# Mutating a minibinder against an Apiospora AA1-like protein

The surface this binder covers is a patch of strands and loops, mixing hydrophobic and polar side chains, on an AA1-like domain-containing protein from Apiospora. The binder is a 66-residue, two-helix miniprotein. Nothing here is measured: every structure and every effect on binding is a computed prediction.

Target sequence: MQFTFVAAAALFGAAMAAPAPQANEIHESLTITKFSARKTDLKGTLDGPVSHIDFQLIKSVEEGTMAFLCTADAAEGETGIKTGNNSYRCNGGTDNKNYAFSLKAVKDQSTFQLLMIHQTAPAFGYQANVEIPTYCRAGGAETMICDQVADVTADLHL

Starting binder: NFFEEEDGEDIPLELFQILNKIFARMFRAAKEELKKAGLDVDDEKLIEAMSEESSEFVEEVLKALQ

Modelled complex:
């Protein structure tokens, strides 16, 4: 449609000449709680790959809260979960299975940088980059366990 | 990919991020131009309309990448 193409051309022009980006409006705020990660114990260090992540996403609704369980596991034959261009789904709704996360990086061995996603269409959705500080300790059985130190708010926006 | 693989088309996360970034820029630009014209459109309505308009574009991009 010619109007759709004209809108795209206007966007390119604005992007080429535009100053600082505008602030994004928050679509929804979710609480990340009970985040726990496991690393392979490399001689008592925190240098091992992340083999497992689990946490809860808490969404406030009119009559209370909804909780989504978000998990990631290393694939069979792999020692760590993939980072960057990978995502993992969260459970908690029947036809609304559109929450997911990606592990972007682990900063300073214990701060987990996540991308949270609420997909509303096949290629569109709201997202937030968040950091989850953890405290890590030996968990036995050749594992290190990193647990969330405080709840984190994810403010999802375009 | 975080879509259901058996019953639907998935797109790679990288492509989703690119398309979503383009969508967000178009939304901000459209809202800014409407505001300059004295029109204050509800964000959710504008996003919904743009999402509906963009579905065909996304399908065409996916076809072009095969």
């Amino acid at each position: 449609m010619q109007f759709t193409f004209v809108a795209a051309a206007a966007l390119f022009g604005a992007a080429m000449a535009a100053p600082a980006p505008q602030a994004n409006e928050i679509h929804e705020s979710l609480t990340i709680t009970k985040f726990s990660a496991r690393k392979t114990d490399l001689k008592g260090t925190l240098d091992g790959p992340v083999s497992h992540i689990d946490f809860q996403l808490i969404k406030s609704v009119e009559e209370g809260t909804m909780a989504f369980l978000c998990t990631a596991d290393a694939a069979e034959g792999e020692t760590g979960i993939k980072t960057g261009n990978n995502s993992y789904r969260c459970n908690g709704g029947t036809d609304n299975k559109n929450y997911a996360f990606s592990l972007k990086a682990v900063k300073d061995q214990s701060t987990f940088q996540l991308l949270m996603i609420h997909q509303t269409a096949p290629a569109f959705g709201y997202q937030a980059n968040v950091e989850i500080p953890t405290y890590c300790r030996a968990g036995g059985a050749e594992t290190m366990i990193c647990d969330q130190v405080a709840d984190v708010t994810a403010d999802l926006h375009l | 990919n975080f879509f259901e693989e058996e019953d639907g088309e998935d797109i790679p996360l990288e492509l989703f991020q690119i398309l979503n970034k383009i969508f967000a820029r178009m939304f901000r630009a459209a809202k800014e131009e409407l505001k300059k014209a004295g029109l204050d459109v509800d964000d959710e309505k504008l996003i919904e309309a743009m999402s509906e308009e963009s579905s065909e574009f996304v399908e065409e991009v996916l076809k072009a990448l095969q």

Each step mutates the parent, meaning the best design so far. Mutated positions are always the binder's.

## Step 1: phenylalanine 16 to leucine, leucine 19 to lysine

Q: After these mutations, is the binder predicted to bind more or less avidly?

A: Less avidly, it seems. In the parent's first helix, Phe16 rests on target Ile117, Ala123 and Phe124, and Leu19 on Ala123. The variant cannot be placed reliably, but a smaller side chain and a new charge could each spoil this hydrophobic contact.

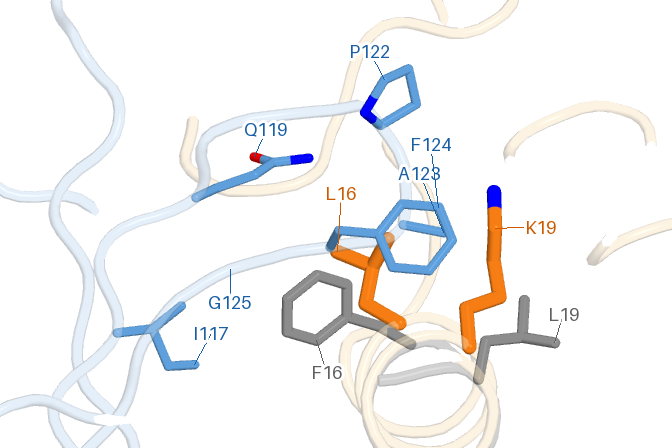
Phenylalanine 16 to leucine and leucine 19 to lysine, overlaid on the parent's pose near target Ile117, Ala123 and Phe124, with old side chains gray, new ones orange and target residues blue. Here and below, any dashes link polar atoms that lie close in one sampled model; the text counts only contacts that most of the models share.

## Step 2: glutamine 17 to leucine, asparagine 20 to leucine

Q: How does this variant fare against the parent?

A: It is predicted to fare worse. On the first helix, Gln17 hydrogen-bonds to target Gln127, and Asn20 to the backbone of target Gly125. The new pose is uncertain, but leucine can make neither bond, a likely cost.

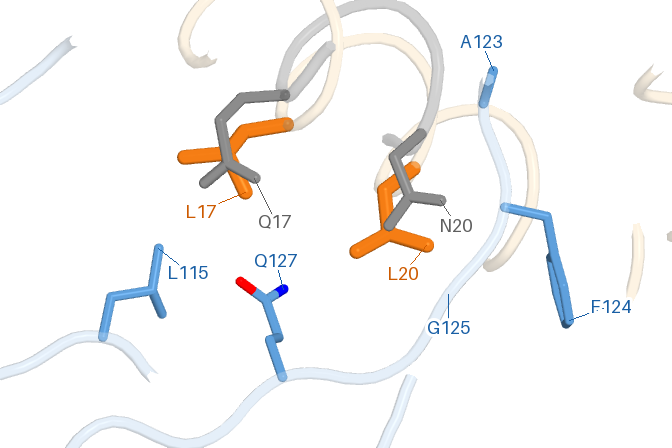
Glutamine 17 and asparagine 20 to leucine, near target Gly125 and Gln127.

## Step 3: methionine 26 to valine, glutamate 32 to serine

Q: Do these mutations raise binding?

A: They don't; predicted binding is flat. Met26 lies against target Leu11, and Glu32 only grazes target Gln22. Neither first-helix contact seems essential, though the variant's placement is unclear.

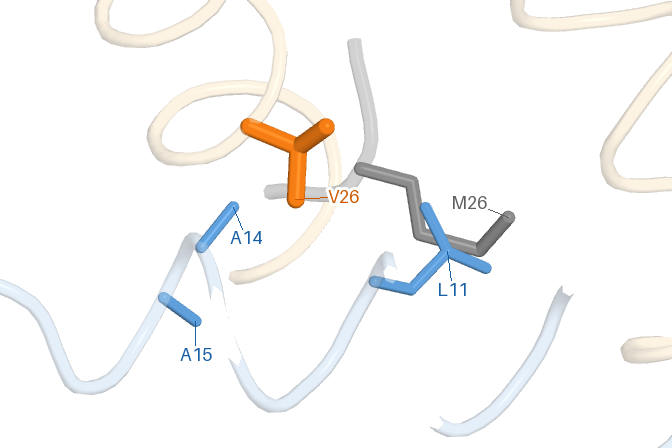
Methionine 26 to valine, near target Leu11 and Ala15.

## Step 4: aspartate 43 to glutamate

Q: Does this mutation leave binding intact?

A: Yes, essentially untouched in the prediction. Asp43, on the second helix, sits near the like-charged target Glu25. Glu43 keeps the charge but has no lasting contact, and the pose shifts, with no evident gain.

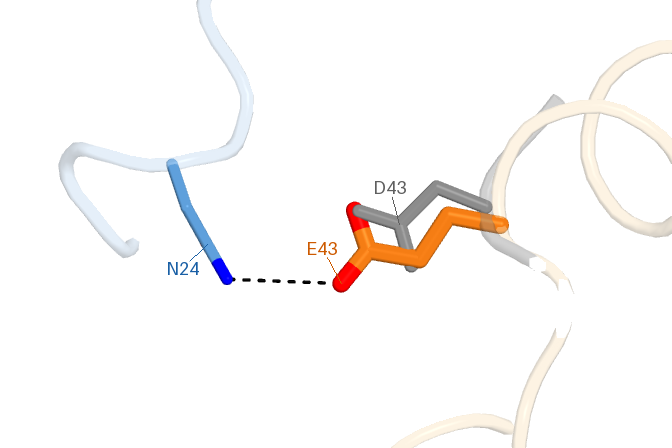
Aspartate 43 to glutamate near target Asn24, with the old binder overlaid on the new pose.

## Step 5: serine 55 to threonine

Q: Compared with the parent, has binding improved?

A: No, computed binding is on a par. Ser55, on the second helix, has no regular partner on the target, so an extra methyl group plausibly matters little. The variant's pose is unresolved.

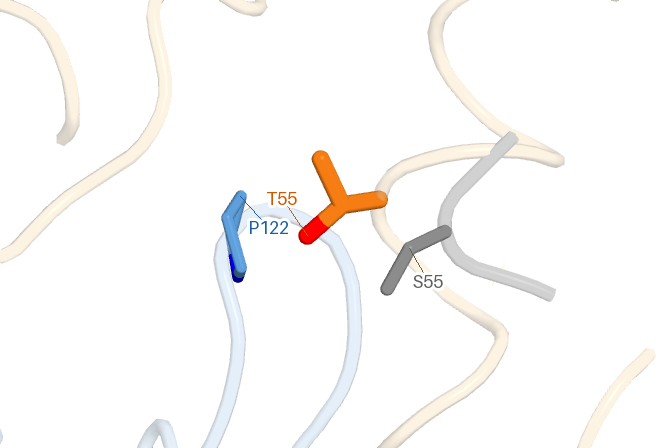
Serine 55 to threonine, overlaid on the parent's pose near target Pro122.

## Step 6: leucine 13 to lysine, valine 58 to methionine

Q: Does this pair weaken or strengthen binding?

A: It weakens predicted binding. Leu13, on the first helix, leans on target Asn85 and Asn86; Val58, on the second, meets target Ala123. With no dependable new pose, either the charge or the extra length could be responsible.

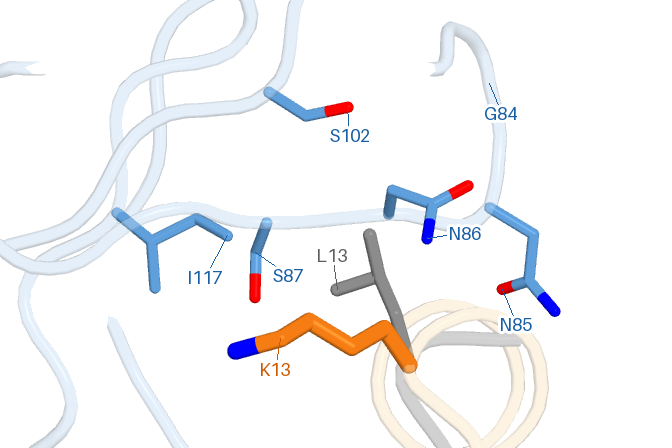
Leucine 13 to lysine, overlaid on the parent's pose near target Asn85 and Asn86.

## Step 7: phenylalanine 2 to leucine

Q: Is binding now more or less avid?

A: Apparently neither; predicted binding looks unchanged. Phe2, in the N-terminal loop, touches target Ser87 and Arg89, with a backbone hydrogen bond to the latter. Leucine could keep that bond, though the modelled pose is too uncertain to tell.

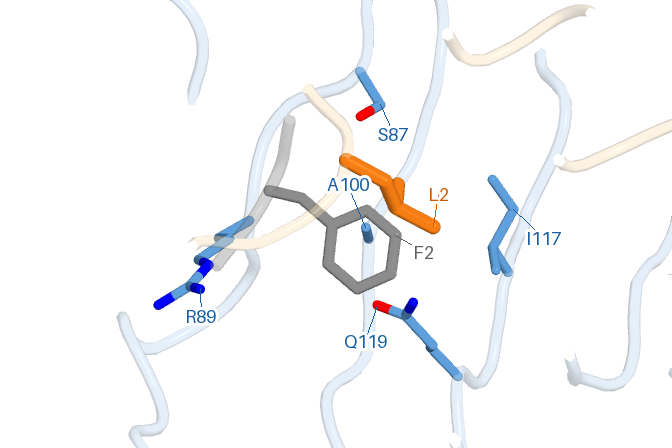
Phenylalanine 2 to leucine, near target Ser87 and Arg89.

## Step 8: glutamate 5 to tyrosine, phenylalanine 23 to methionine

Q: How does this variant fare?

A: It is predicted to fare better, and becomes the parent. Loop position 5 has no stable contact before or after. On the first helix, Phe23 touches target Phe124, whereas Met23 also reaches Ala123; binder Val58 gains target Pro122. Flexible methionine may fit more closely, but neither mutation is tested alone.

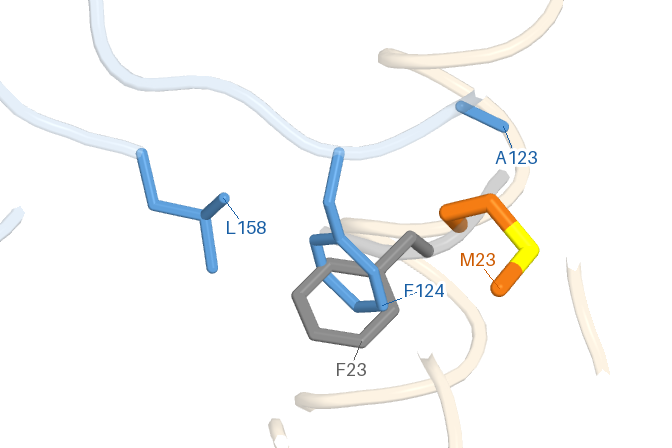
Phenylalanine 23 to methionine, near target Ala123 and Phe124.

## Step 9: phenylalanine 27 to methionine

Q: Does this mutation raise binding?

A: It doesn't; it lowers predicted binding. Phe27, on the first helix, covers target Leu158. The variant has no trustworthy pose, but methionine probably cannot replace the ring's broad, rigid face.

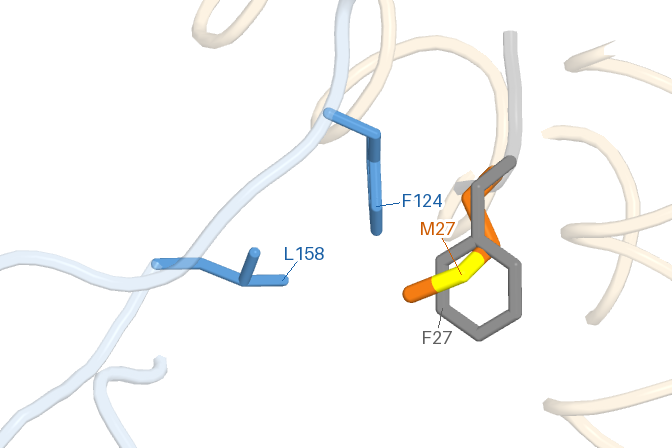
Phenylalanine 27 to methionine, near target Phe124 and Leu158.

## Step 10: isoleucine 11 to leucine, methionine 26 to leucine

Q: Do these mutations leave binding intact?

A: Yes, predicted binding is about the same. Loop position 11 goes from no consistent contact to brushing target Pro122. Position 26 skims target Leu11 before, and Leu11 and Ala15 after. Such glancing contacts probably contribute little.

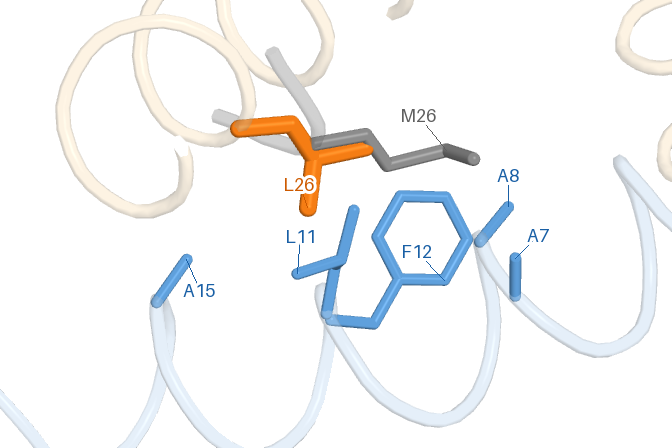
Methionine 26 to leucine, near target Leu11 and Ala15.

## Step 11: valine 58 to threonine

Q: Does this version improve on the parent's binding?

A: No, predicted binding declines. Val58 sits against target Pro122 and Ala123. Threonine has a similar shape but swaps a methyl for a hydroxyl, which likely suits these nonpolar partners poorly. Its pose remains uncertain.

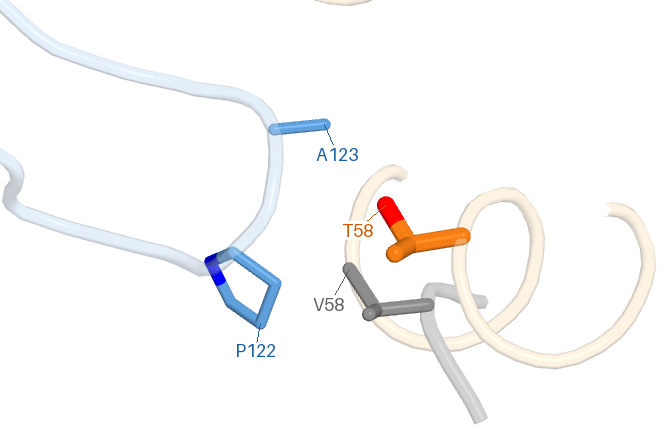
Valine 58 to threonine, near target Pro122 and Ala123.

## Step 12: phenylalanine 27 to leucine, isoleucine 47 to leucine

Q: Is binding weakened or strengthened?

A: Weakened, by prediction. Phe27 rests on target Leu158, while Ile47, on the second helix, just reaches target Phe124 and Tyr126. No clear pose emerges. Losing the ring fits step 9, although Leu47 may share the blame.

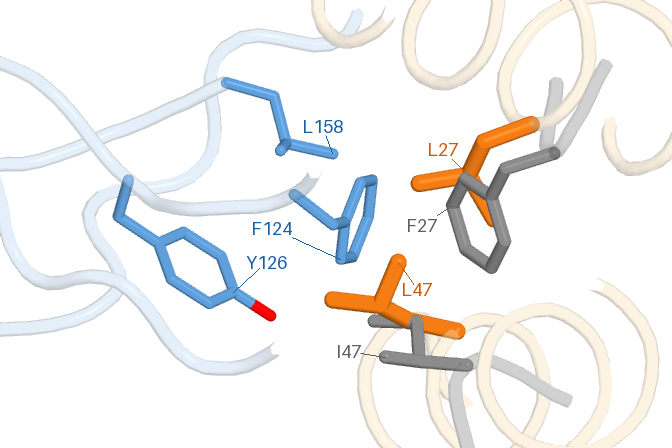
Phenylalanine 27 and isoleucine 47 to leucine, near target Phe124, Tyr126 and Leu158.

## Step 13: aspartate 40 to glutamate

Q: Does the binder now bind more or less avidly?

A: Apparently neither; modelled binding holds steady. Position 40, in the loop between the helices, keeps its charge and engages the target in neither form.

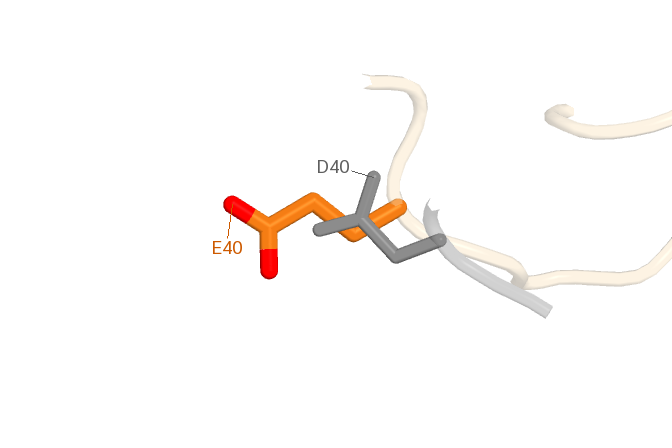
Aspartate 40 to glutamate, with no target residue close enough to draw.

## Step 14: phenylalanine 2 to leucine, phenylalanine 16 to methionine

Q: How does this variant compare with the parent?

A: It is predicted to fare far worse. In this parent, Phe2 has no persistent contact, while Phe16 nestles against target Gln119, Pro122, Ala123 and Phe124. The variant cannot be positioned with confidence. Leu2 is neutral in step 7, on an earlier parent, so the lost ring at 16 is the likelier cause.

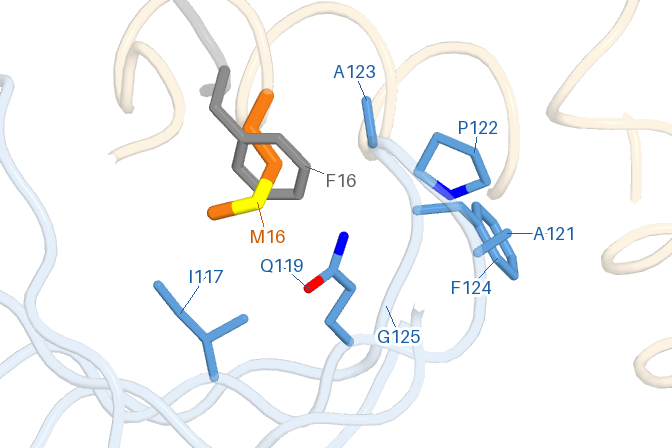
Phenylalanine 16 to methionine, near target Gln119, Pro122, Ala123 and Phe124.

## Step 15: phenylalanine 16 to isoleucine, aspartate 43 to threonine

Q: Does this pair raise binding?

A: It doesn't; predicted binding falls sharply. Thr43 removes a like charge near target Glu25, while Ile16 removes the ring lying on target Pro122, Ala123 and Phe124. The pose is unresolved, but all three variants lacking Phe16 lose ground. That suggests a need for the ring, though each carries a second mutation.

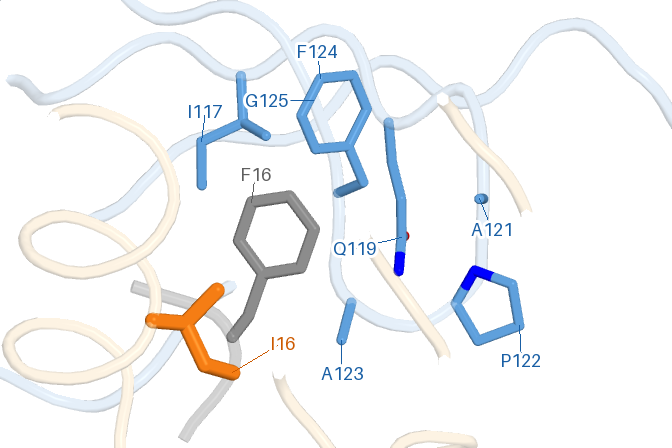
Phenylalanine 16 to isoleucine, near target Pro122, Ala123 and Phe124.

## Step 16: asparagine 20 to methionine

Q: Does this mutation leave binding intact?

A: No, it impairs predicted binding. Asn20 hydrogen-bonds to target Gln127 and to the backbone of target Ala123 and Gly125. The new placement is doubtful, but methionine, like leucine in step 2, lacks the amide these polar partners appear to need.

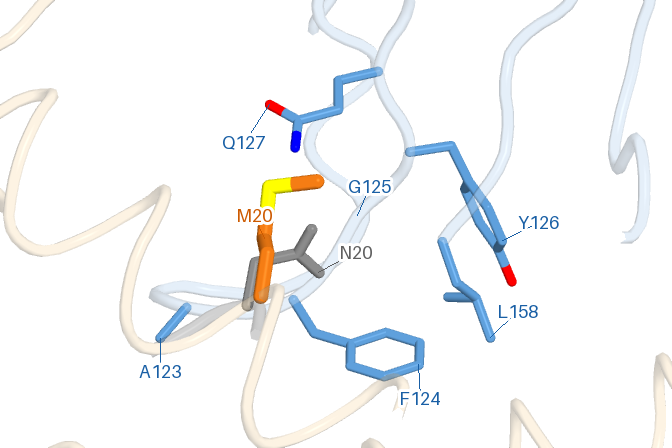
Asparagine 20 to methionine, near target Ala123, Gly125 and Gln127.

## Step 17: alanine 24 to valine

Q: Relative to the parent, has binding improved?

A: Yes, predicted binding improves, and this becomes the parent. Ala24, on the first helix, touches only target Leu158; Val24 reaches Phe124 too. Its two extra methyl groups probably fill space between these hydrophobic residues.

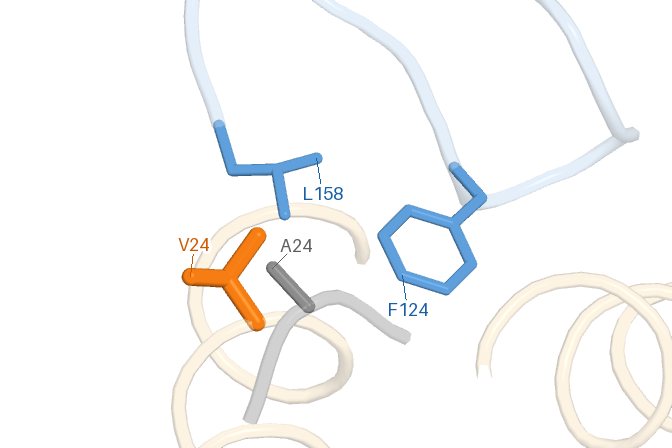
Alanine 24 to valine, near target Phe124 and Leu158.

## Step 18: phenylalanine 3 to leucine, serine 54 to aspartate

Q: Do these mutations weaken or strengthen binding?

A: They greatly strengthen predicted binding, and both are kept. The binder's loop residue Phe3 touches target Ser87, Ala100, Ile117 and Gln119; Leu3 retains only the last two. On the second helix, Ser54 contacts target Ala123, whereas Asp54 adds Ala121 and a hydrogen bond to the Ala123 backbone. Binder Tyr5 now meets target Asn98 and Thr120, hydrogen-bonding to the latter's backbone.

Meanwhile, binder Asp10 loses its salt bridge with target Arg89, and binder Met23 and Val58 leave target Ala123 and Pro122, respectively. The new hydrogen bonds may outweigh these losses, but the two mutations cannot be credited separately.

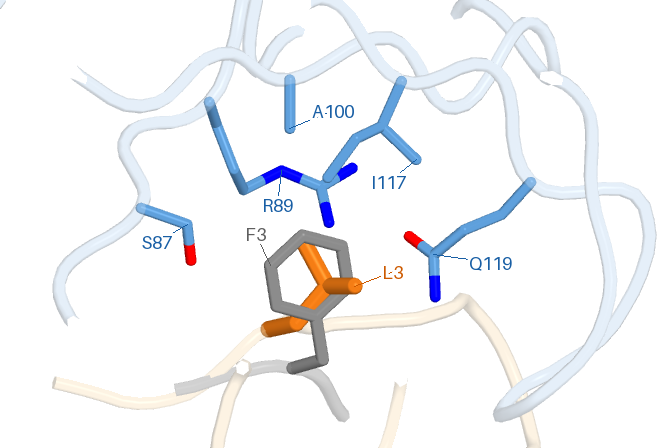
Phenylalanine 3 to leucine, near target Ser87, Ala100, Ile117 and Gln119.

## Step 19: glutamate 9 to proline

Q: After this mutation, is binding more or less avid?

A: More avid, the prediction suggests, and the mutation is kept. Glu9 hardly reaches target Pro122, whereas Pro9 sits against it and may also stiffen the binder's loop. Binder Phe16 gains target Gln127, while binder Glu6 loses a hydrogen bond to target Asn98, and binder Glu53 its contact with target Phe3.

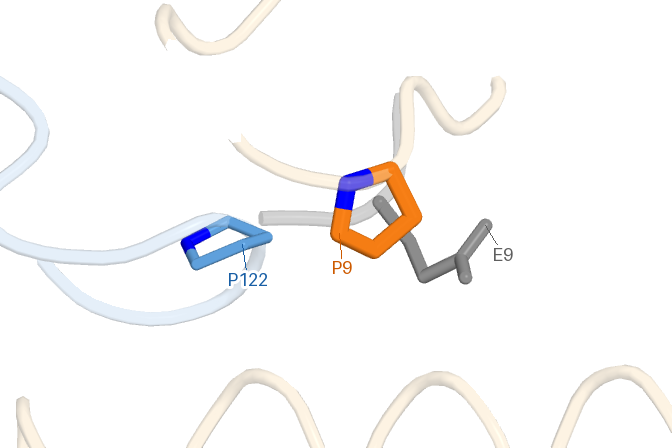
Glutamate 9 to proline, near target Pro122.

## The best design

The step 19 variant is the best overall, predicted to bind far better than the start, with a confidently modelled interface. It carries Leu3, Tyr5, Pro9, Met23, Val24 and Asp54.

Final binder: NFLEYEDGPDIPLELFQILNKIMVRMFRAAKEELKKAGLDVDDEKLIEAMSEEDSEFVEEVLKALQ

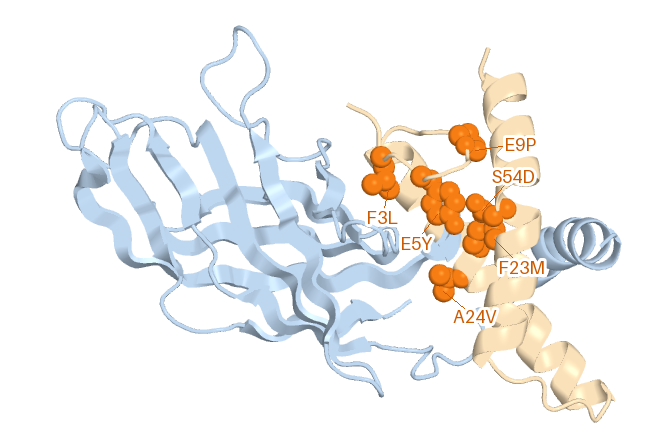
The final complex, with the target pale blue, the binder pale orange and side chains that differ from the start as orange spheres.

## What this target wants

The predictions favor a binder that covers the target's Ile117 to Gln127 stretch and nearby Leu158. Hydrophobic positions on the first helix carry much of this: phenylalanine at 16 against target Pro122, Ala123 and Phe124, phenylalanine at 27 on target Leu158, and valine at 24 touching both Phe124 and Leu158. In the binder's loop, proline at 9 suits target Pro122.

They also favor polar groups that pair with the target's exposed backbone, most clearly the amide of binder Asn20. Binder Gln17 adds a hydrogen bond to target Gln127. Asp54 and Tyr5 on the binder also reach the target's backbone, but, like Leu3 and Met23, they are supported only as members of paired mutations.

Binder positions 2, 11, 26, 32, 40, 43 and 55 look tolerant of the modest changes tried. The predictions argue against removing the ring at 16 or 27, making 20 hydrophobic, or putting threonine at 58, and, less certainly, against lysine at 13 or 19.